Antibody mutations at the surface of a bacterial DUF2442 protein

A methionine stands at the very start of the target, a bacterial DUF2442 domain-containing protein, and both chains of the starting antibody Fv reach it. Every structure and binding effect described here comes from calculation, and none has been measured.

Target sequence: MVEVNKAKYLGDYVINLSFNNGRSGNVNLEESLFNDKRAAFAVLRDKSEFSKFKVEHSTLVWGDEFELAAEYLFFLAFKDDPELQDQFKAWGYVA

Starting Fv: VH: EVQLVQSGAEVKKPGASVKVSCKASGFKLISLYVHWVRQRPGQGLEWIGWIFDFGDFEMFDPKFQGKARITVDASISTAYLELSRLRSDDTAVYYCSRRYFDYWGQGTLVTVSS VL: AVVMTQTPLSLPVTLGQPASISCKSSQSLVNSDGKNKLNWFQQRPGQSPKRLIYLGSNSDSGVPDRFSGSGSGTDFTLKISRVEAEDLGVYYCWQSLQYPLTFGQGTKLEIK

Backbone model:
């Protein structure tokens, strides 16, 4: 299972993440937050609310209500890495 | 108090489909991580797969690919496992669990018999 | 997929005595972070599985200190220093290193 070890806010909707496989990468969540049509995520489009994330349960968490799968964060950080494409296919993130 | 509450037992004939529900209560999740695990009579645990509701991503053990479907209705904090083309060896107790396996549903017995 | 093998499959015990369960994996469970991605569930009769030990040797919250996990790489052990009646049930090792997640066959702890 993928685990987030550390997270650092870089401003806007960008977070630097360190993962349990020794990799680090930047995740930009802007597209995820603004393309999701469910109103439940609208609060995180406010950057001051977005910046209140914590690392809990080995992933990113906002308050008690919202957390992201570490596998999804890993995909967003490394989606263009040719070494990981077979893994992302197996996870269903790519065709 | 955090709970995962599953739908009741089901009896099905071979070739049918079943849809098991798993409702989260006592915590407010906008996004759901749900594992599905089965336990056939007198046997151990088998991981079926999991879903993450945000972005509608799912992952399965290859032996369940194309047989199992996992969905989420976030508006009612409920995940579903659907199994198709049931066979007698699909008779099992089906559990939902949170991503960290810290909370488990009570299990749902699905019996497949002719 | 990673194959998990438990021994014994059935472990008759006397209350108050120690118990030991072995788990072996078909490949090393050591992650690049140096952690062993080996975990243990407890399933009491008629109940859902319960988280017991994670990452080889760490006890989950509320787990009695008579439970301990040890081992590294491919060979792991769950020990109960003094078996109590509430400890009866089935114990599963499982690996979280890679998908699919895989479980041992289970070890049934029961009265002699």
């Amino acid at each position: 299972m993928v685990e987030v070890n550390k997270a650092k806010y870089l401003g806007d909707y960008v977070i630097n993440l360190s993962f349990n496989n020794g990799r680090s990468g930047n995740v930009n969540l802007e597209e995820s937050l603004f393309n999701d049509k469910r109103a439940a995520f609208a609060v995180l489009r406010d950057k001051s609310e977005f910046s209140k994330f914590k690392v809990e349960h080995s992933t990113l968490v906002w308050g008690d209500e919202f957390e992201l799968a570490a596998e999804y964060l890993f995909f967003l950080a490394f989606k263009d890495d040719p070494e990981l494409q077979d893994q992302f296919k197996a996870w269903g993130y790519v065709a | 108090e955090v709970q995962l509450v599953q739908s009741g037992a089901e009896v099905k004939k071979p070739g049918a489909s079943v849809k098991v529900s798993c409702k989260a209560s006592g915590f407010k999740l906008i996004s759901l991580y749900v594992h599905w695990v089965r336990q056939r009579p007198g046997q151990g645990l088998e991981w079926i797969g999991w879903i993450f509701d945000f972005g509608d991503f799912e992952m399965f053990d290859p032996k369940f690919q194309g047989k199992a479907r996992i969905t989420v209705d976030a508006s009612i904090s409920t995940a579903y496992l659907e199994l198709s083309r049931l066979r007698s060896d699909d008779t099992a107790v089906y559990y939902c669990s949170r991503r960290y396996f810290d909370y488990w549903g009570q299990g749902t017995l699905v019996t497949v018999s002719s | 997929a990673v194959v998990m093998t438990q021994t014994p499959l059935s472990l008759p015990v006397t209350l108050g005595q120690p118990a030991s369960i072995s788990c072996k994996s078909s490949q090393s469970l050591v992650n690049s972070d140096g952690k062993n991605k080996l975990n243990w569930f407890q399933q009491r009769p008629g109940q859902s599985p319960k988280r017991l030990i994670y990452l080889g040797s760490n006890s989950d919250s509320g787990v009695p200190d008579r439970f301990s996990g040890s081992g590294s790489g491919t060979d792991f052990t769950l020990k109960i220093s003094r078996v109590e009646a509430e400890d009866l049930g089935v114990y599963y090792c499982w690996q979280s290193l890679q998908y699919p997640l895989t479980f041992g066959q289970g070890t049934k702890l029961e009265i002699k």

Numbering runs sequentially along each chain. Each mutant is compared with the parent sequence, the best design up to that point.

1. What does heavy R99V do? Arg99, in CDR-H3, lies against target Met1, hydrogen-bonds to the Val2 backbone and forms a salt bridge with Glu71. Prediction: the mutation is damaging, and the parent sequence stays. No reliable pose emerges, probably because valine has neither the reach nor the charge for these partners.

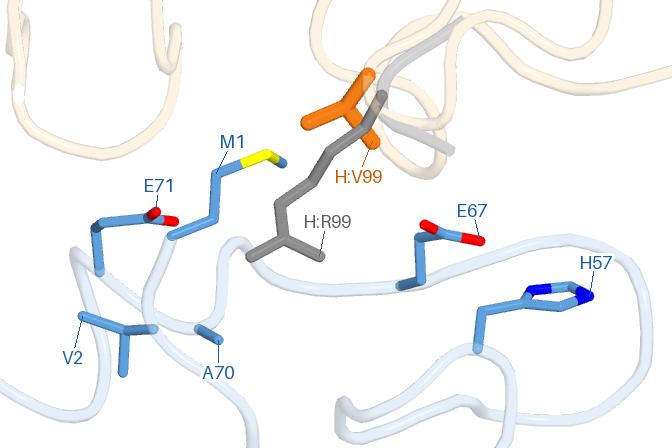
Heavy R99V near target Met1, Val2 and Glu71, with the old side chain gray, the new one orange and target residues blue. The close-ups each come from a single predicted structure, whose polar contacts are dashed; the text goes by what most predictions agree on, which may be fewer bonds.

2. How does the more polar pair heavy I30T + F54Y fare? Ile30, in CDR-H1, touches target Ala40, Phe41, Glu65 and Phe66, and pairs backbones with Glu65. Phe54, in CDR-H2, nestles among target residues including Phe41, Leu68 and Tyr72. Prediction: this mutant underperforms in silico and is dropped. Its placement is uncertain, but either new hydroxyl could be costly to bury on this oily surface.

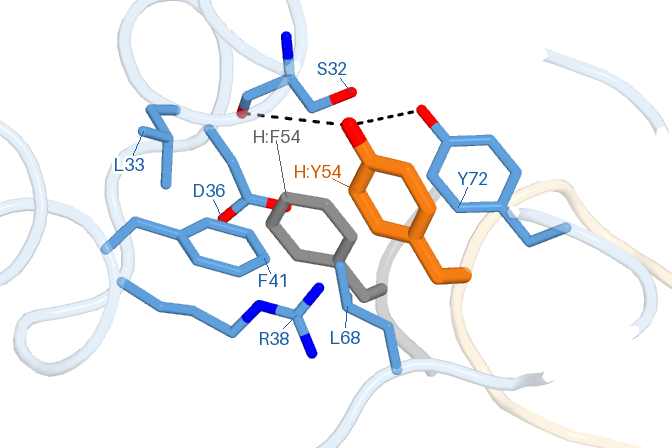
Heavy F54Y beside target Phe41, Leu68 and Tyr72.

3. What about heavy I30L + light Y99V? Ile30 sits by target Phe41 and Phe66, while Tyr99, in CDR-L3, contacts Met1 and Trp91 and hydrogen-bonds to Glu71. Prediction: a far weaker binder is expected, so neither mutation is kept. There is no trustworthy pose. Losing tyrosine's ring and hydroxyl seems the greater disturbance, though leucine's different branching may contribute.

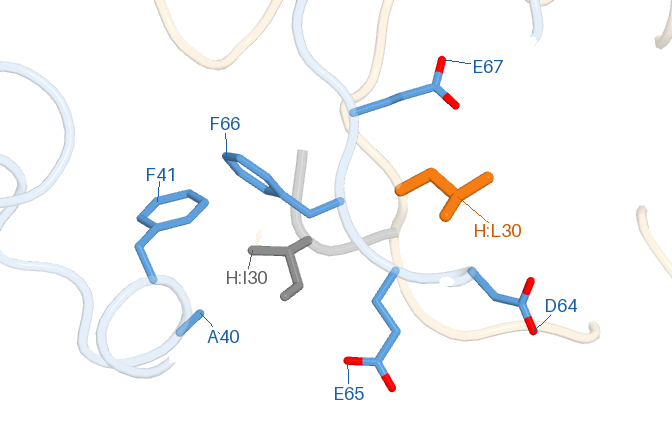
Heavy I30L, laid onto the earlier design's pose, near target Ala40, Phe41 and Phe66.

4. How do heavy K28Y + light N31K affect the edges of the site? Lys28 rests on target Glu65, and Asn31, in CDR-L1, hydrogen-bonds to the target Asn20 backbone. Prediction: the pair is damaging and is set aside. Tyr28 meets target Asp64, and Lys31 touches Asn20 and Asn21 without the old hydrogen bond. Heavy Ile30 also loses its backbone bond to Glu65, so the new packing may not repay the polar losses.

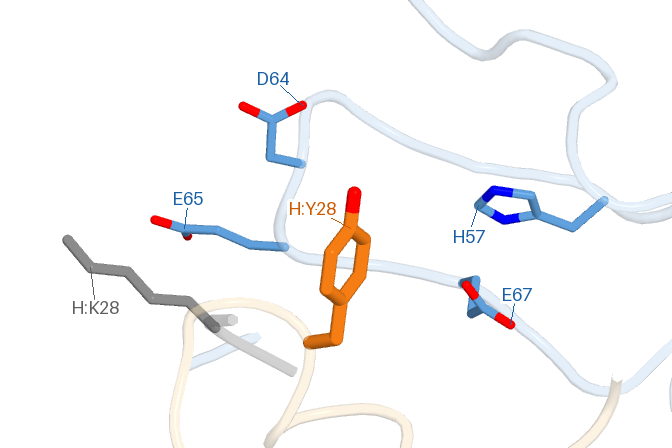
Heavy K28Y beside target Asp64 and Glu65.

5. What follows from heavy L29V + light L101N? Leu29 only grazes target Asp64, Glu65 and Glu67, and Leu101 lies against Met1. Prediction: the mutant is expected to be a weaker binder, leaving the parent sequence in place. The model cannot place it with confidence. Asparagine may be a poor neighbour for methionine, or valine may alter the heavy loop's shape.

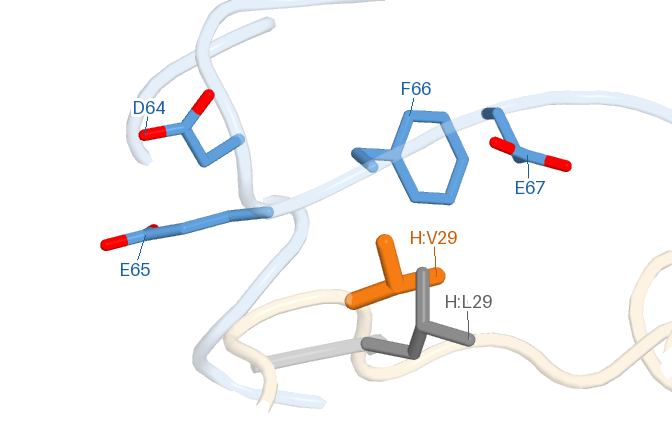
Heavy L29V near target Asp64, Glu65 and Glu67.

6. Where does heavy E58K + light L97N lead? Glu58 just brushes target Trp91, and Leu97 just brushes Met1. Prediction: the pair is advantageous and enters the parent sequence. Lys58 hydrogen-bonds through its backbone to target Tyr93, while Asn97 stays marginal. Heavy Arg99 loses its packing on Met1, and light Asn31 its bond to Asn20. These contacts hardly explain the gain, although the charge reversal may suit an acidic target.

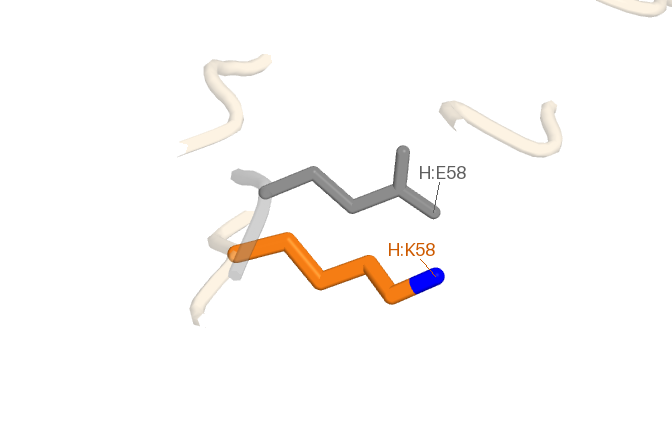
Heavy E58K, with no target residue close enough to be drawn.

7. What happens with heavy Y100R? Tyr100 packs against target His57 and Glu67, hydrogen-bonding to the backbone of the first and the side chain of the second. Prediction: the mutation is tolerated, with about the same result, and is not adopted. Arg100 touches target Met1 and Ser58 and bonds to the Val2 and His57 backbones. These new links plausibly offset the lost Glu67 contacts.

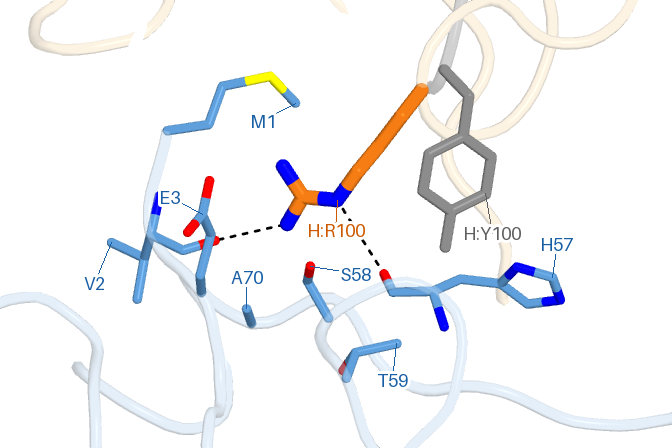
Heavy Y100R among target Met1, Val2, His57 and Ser58.

8. How does the site respond to light S96H + Y99A? Ser96 touches target Met1 and pairs backbones with it, while Tyr99 spans Met1, Glu71 and Trp91. Prediction: the mutant underperforms badly in silico and is discarded. No dependable pose is found. Histidine may crowd Met1, and alanine, like valine earlier, cannot supply tyrosine's ring or its hydrogen bond.

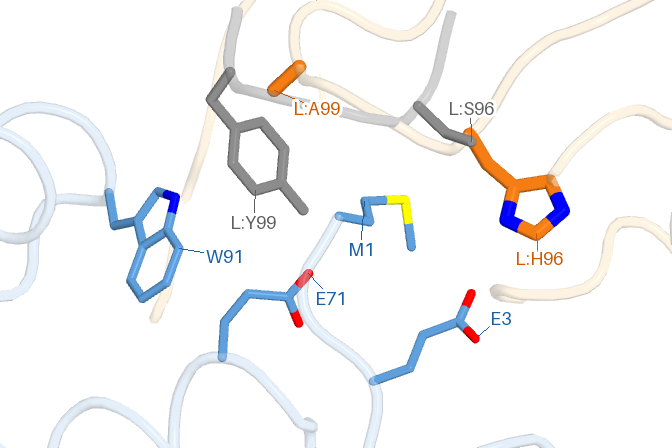
Light S96H + Y99A near target Met1, Glu71 and Trp91.

9. What do the charges of heavy I30R + Y100E bring? Ile30 contacts target Ala40, Phe41 and Glu65, and Tyr100 bonds to His57 and Glu67. Prediction: the pair is severely damaging, and the parent sequence stands. The pose is unresolved. Arginine puts a charge by a hydrophobic patch and glutamate could repel Glu67, so either may be responsible.

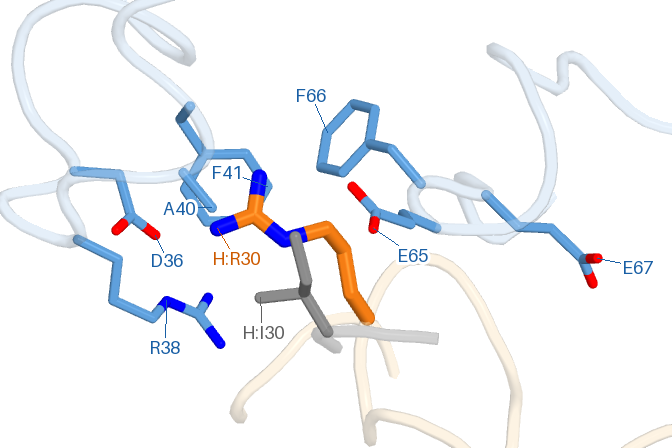
Heavy I30R, laid onto the earlier design's pose, near target Arg38, Ala40 and Phe41.

10. What is the effect of heavy S31L? Ser31 hydrogen-bonds to the backbone of target Glu67. Prediction: this mutant outperforms in silico and becomes the parent sequence. Leu31 gives up that bond and takes over contact with target Phe41 from heavy Ile30, while heavy Arg99 regains Met1. Covering an aromatic ring is apparently worth more here than serine's hydrogen bond.

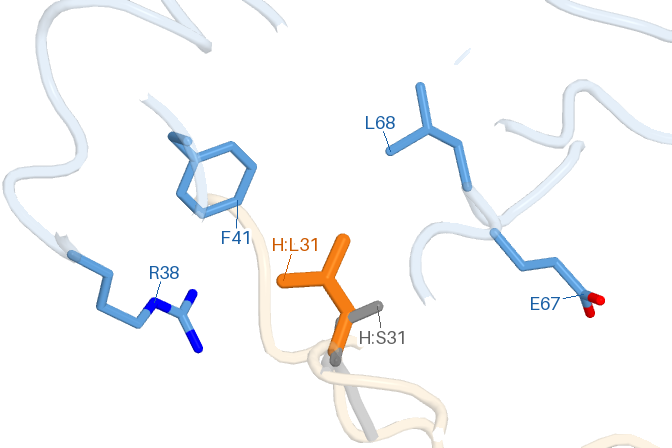
Heavy S31L beside target Phe41 and Glu67.

11. What comes of heavy F57Q? Phe57, in CDR-H2, lies against target Glu71, Tyr72, Phe75 and Tyr93. Prediction: a much weaker binder is expected, and phenylalanine stays. Gln57 retains only Tyr93, and heavy Lys28 loses a salt bridge to Asp64. A flexible amide probably cannot replace a flat, nonpolar ring in this aromatic cluster.

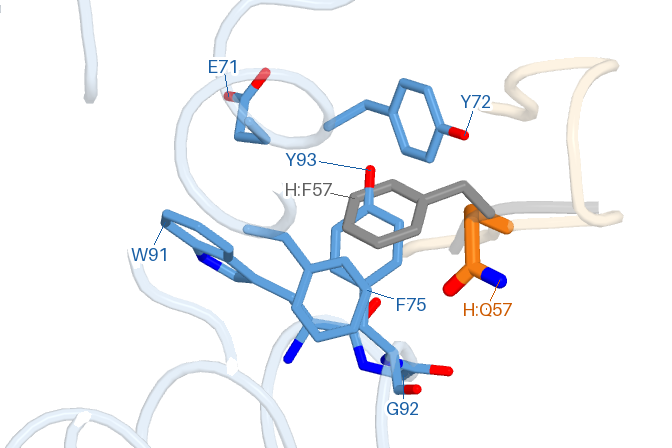
Heavy F57Q near target Tyr72, Phe75 and Tyr93.

12. How does heavy D53L + F54I compare? Asp53 forms a salt bridge and a backbone hydrogen bond with target Arg38. Phe54 touches target Ser32, Leu33, Asp36, Phe41, Leu68 and Tyr72. Prediction: the pair is highly damaging and is not retained. Leu53 merely leans on Arg38, Ile54 keeps just Phe41 and Tyr72, and heavy Leu31 slips off Phe41. The lost charge pairing and reduced packing are both plausible causes.

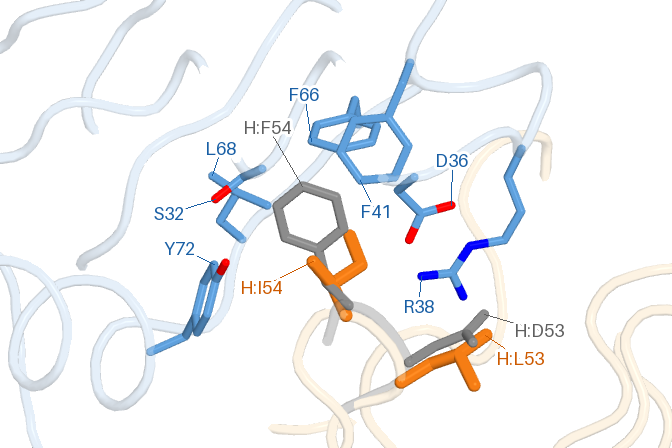
Heavy D53L + F54I near target Arg38, Phe41 and Tyr72.

13. What does heavy I30G + R99T produce? Ile30 contacts target Ala40, Glu65 and Phe66, and Arg99 links Met1, Val2 and Glu71. Prediction: the mutant underperforms by a wide margin in silico, so the parent sequence holds. The Fv shifts, with Gly30 scarcely reaching target Phe41 and Thr99 finding no steady partner. Removing likely anchors in separate loops may leave too little to fix the orientation.

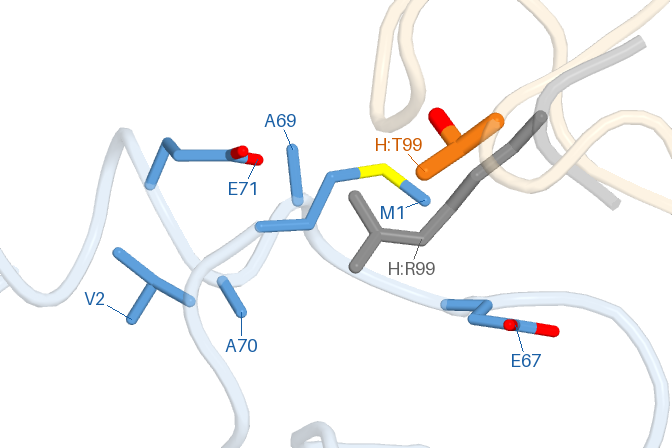
Heavy R99T near target Met1, Val2 and Glu71.

14. And heavy F52R + light K37N? Phe52 rests on target Leu68, Ala69 and Tyr72, while Lys37 forms a salt bridge with Glu3. Prediction: this is expected to be a far weaker binder, and it goes no further. No convincing pose appears. Burying arginine on a nonpolar surface and removing Glu3's partner could each be costly.

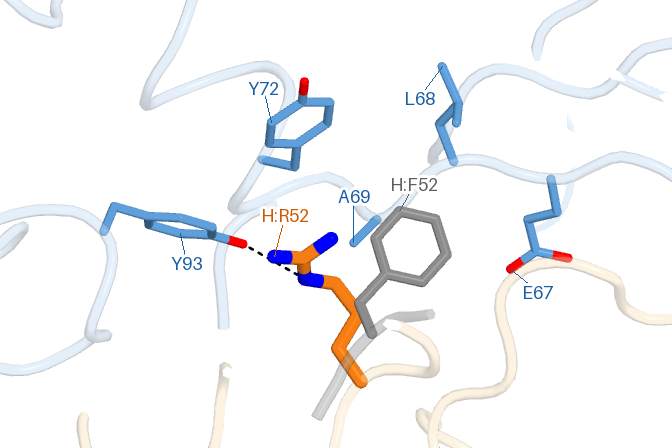
Heavy F52R beside target Leu68, Ala69 and Tyr72.

15. What results from heavy D53E + F54L? Asp53 pairs with target Arg38, and Phe54 spreads over the patch around Phe41, Leu68 and Tyr72. Prediction: the pair is advantageous and joins the parent sequence. Glu53 preserves the salt bridge, Leu54 holds Phe41 and Tyr72, and heavy Leu31 adds Phe66. Ile54 reached the same partners in mutant 12, which suggests that the acid at 53 matters, though leucine's shape may also help.

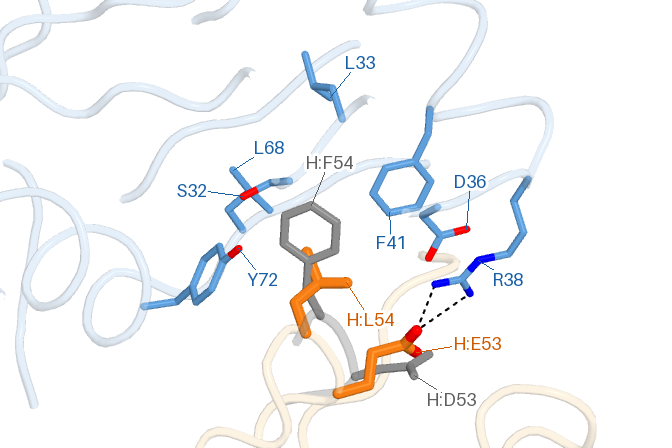
Heavy D53E + F54L near target Arg38, Phe41 and Tyr72.

16. What does heavy R99G change? Arg99 still engages target Met1, the Val2 backbone and Glu71. Prediction: the mutation is strongly damaging, and arginine remains. The pose moves, and Gly99 only skims target Glu67. As with valine and threonine, the likely problem is the absence of a long, positive side chain.

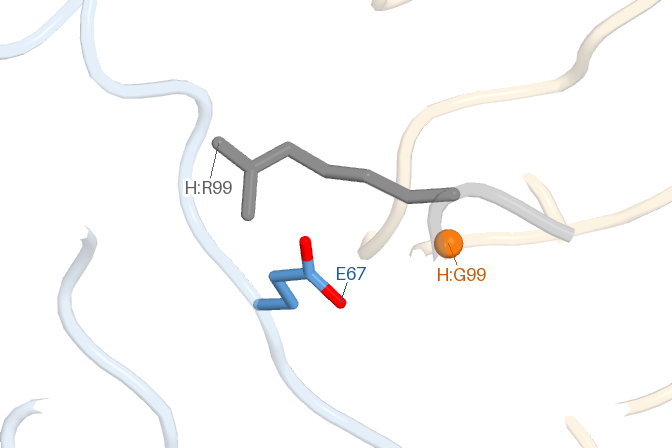
Heavy R99G near target Glu67, with the old binder laid onto the new pose.

The best design is mutant 15, which carries heavy S31L + D53E + F54L + E58K and light L97N. It has a confidently modelled interface and is expected to be a much stronger binder than the starting Fv.

Final Fv: VH: EVQLVQSGAEVKKPGASVKVSCKASGFKLILLYVHWVRQRPGQGLEWIGWIFELGDFKMFDPKFQGKARITVDASISTAYLELSRLRSDDTAVYYCSRRYFDYWGQGTLVTVSS VL: AVVMTQTPLSLPVTLGQPASISCKSSQSLVNSDGKNKLNWFQQRPGQSPKRLIYLGSNSDSGVPDRFSGSGSGTDFTLKISRVEAEDLGVYYCWQSNQYPLTFGQGTKLEIK

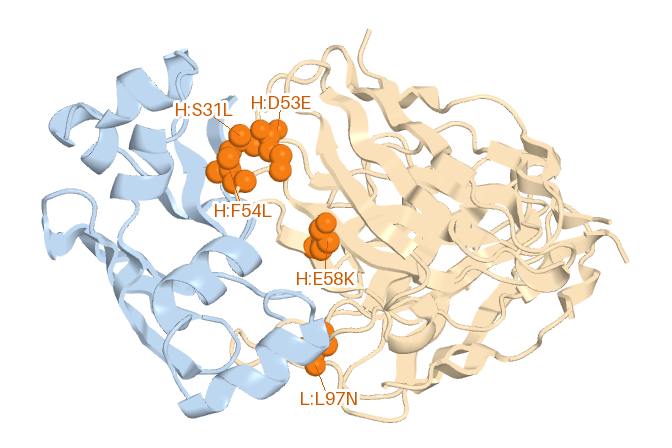
The whole final complex, with the target pale blue, the binder pale orange and side chains that differ from the start as orange spheres.

What does this target want? Around its Met1, Val2 and Glu71, the predictions favor arginine at heavy 99 and, on evidence from paired mutations, tyrosine at light 99. Its Phe41 and Phe66 suit hydrophobic side chains, with leucine at heavy 31 and isoleucine retained at heavy 30. The surface around its Tyr72 and Phe75 favors phenylalanine at heavy 57, supported by phenylalanine at 52 and leucine at 54.

At the rim, the favored designs pair an acid at heavy 53 with target Arg38, heavy Lys28 with Asp64, and light Lys37 with Glu3. Heavy 100 accepts tyrosine or arginine, both able to bond to the target backbone. The predictions argue against shortening heavy Arg99 or light Tyr99, putting polar groups on the hydrophobic patches, and leaving target Arg38 without an acidic partner.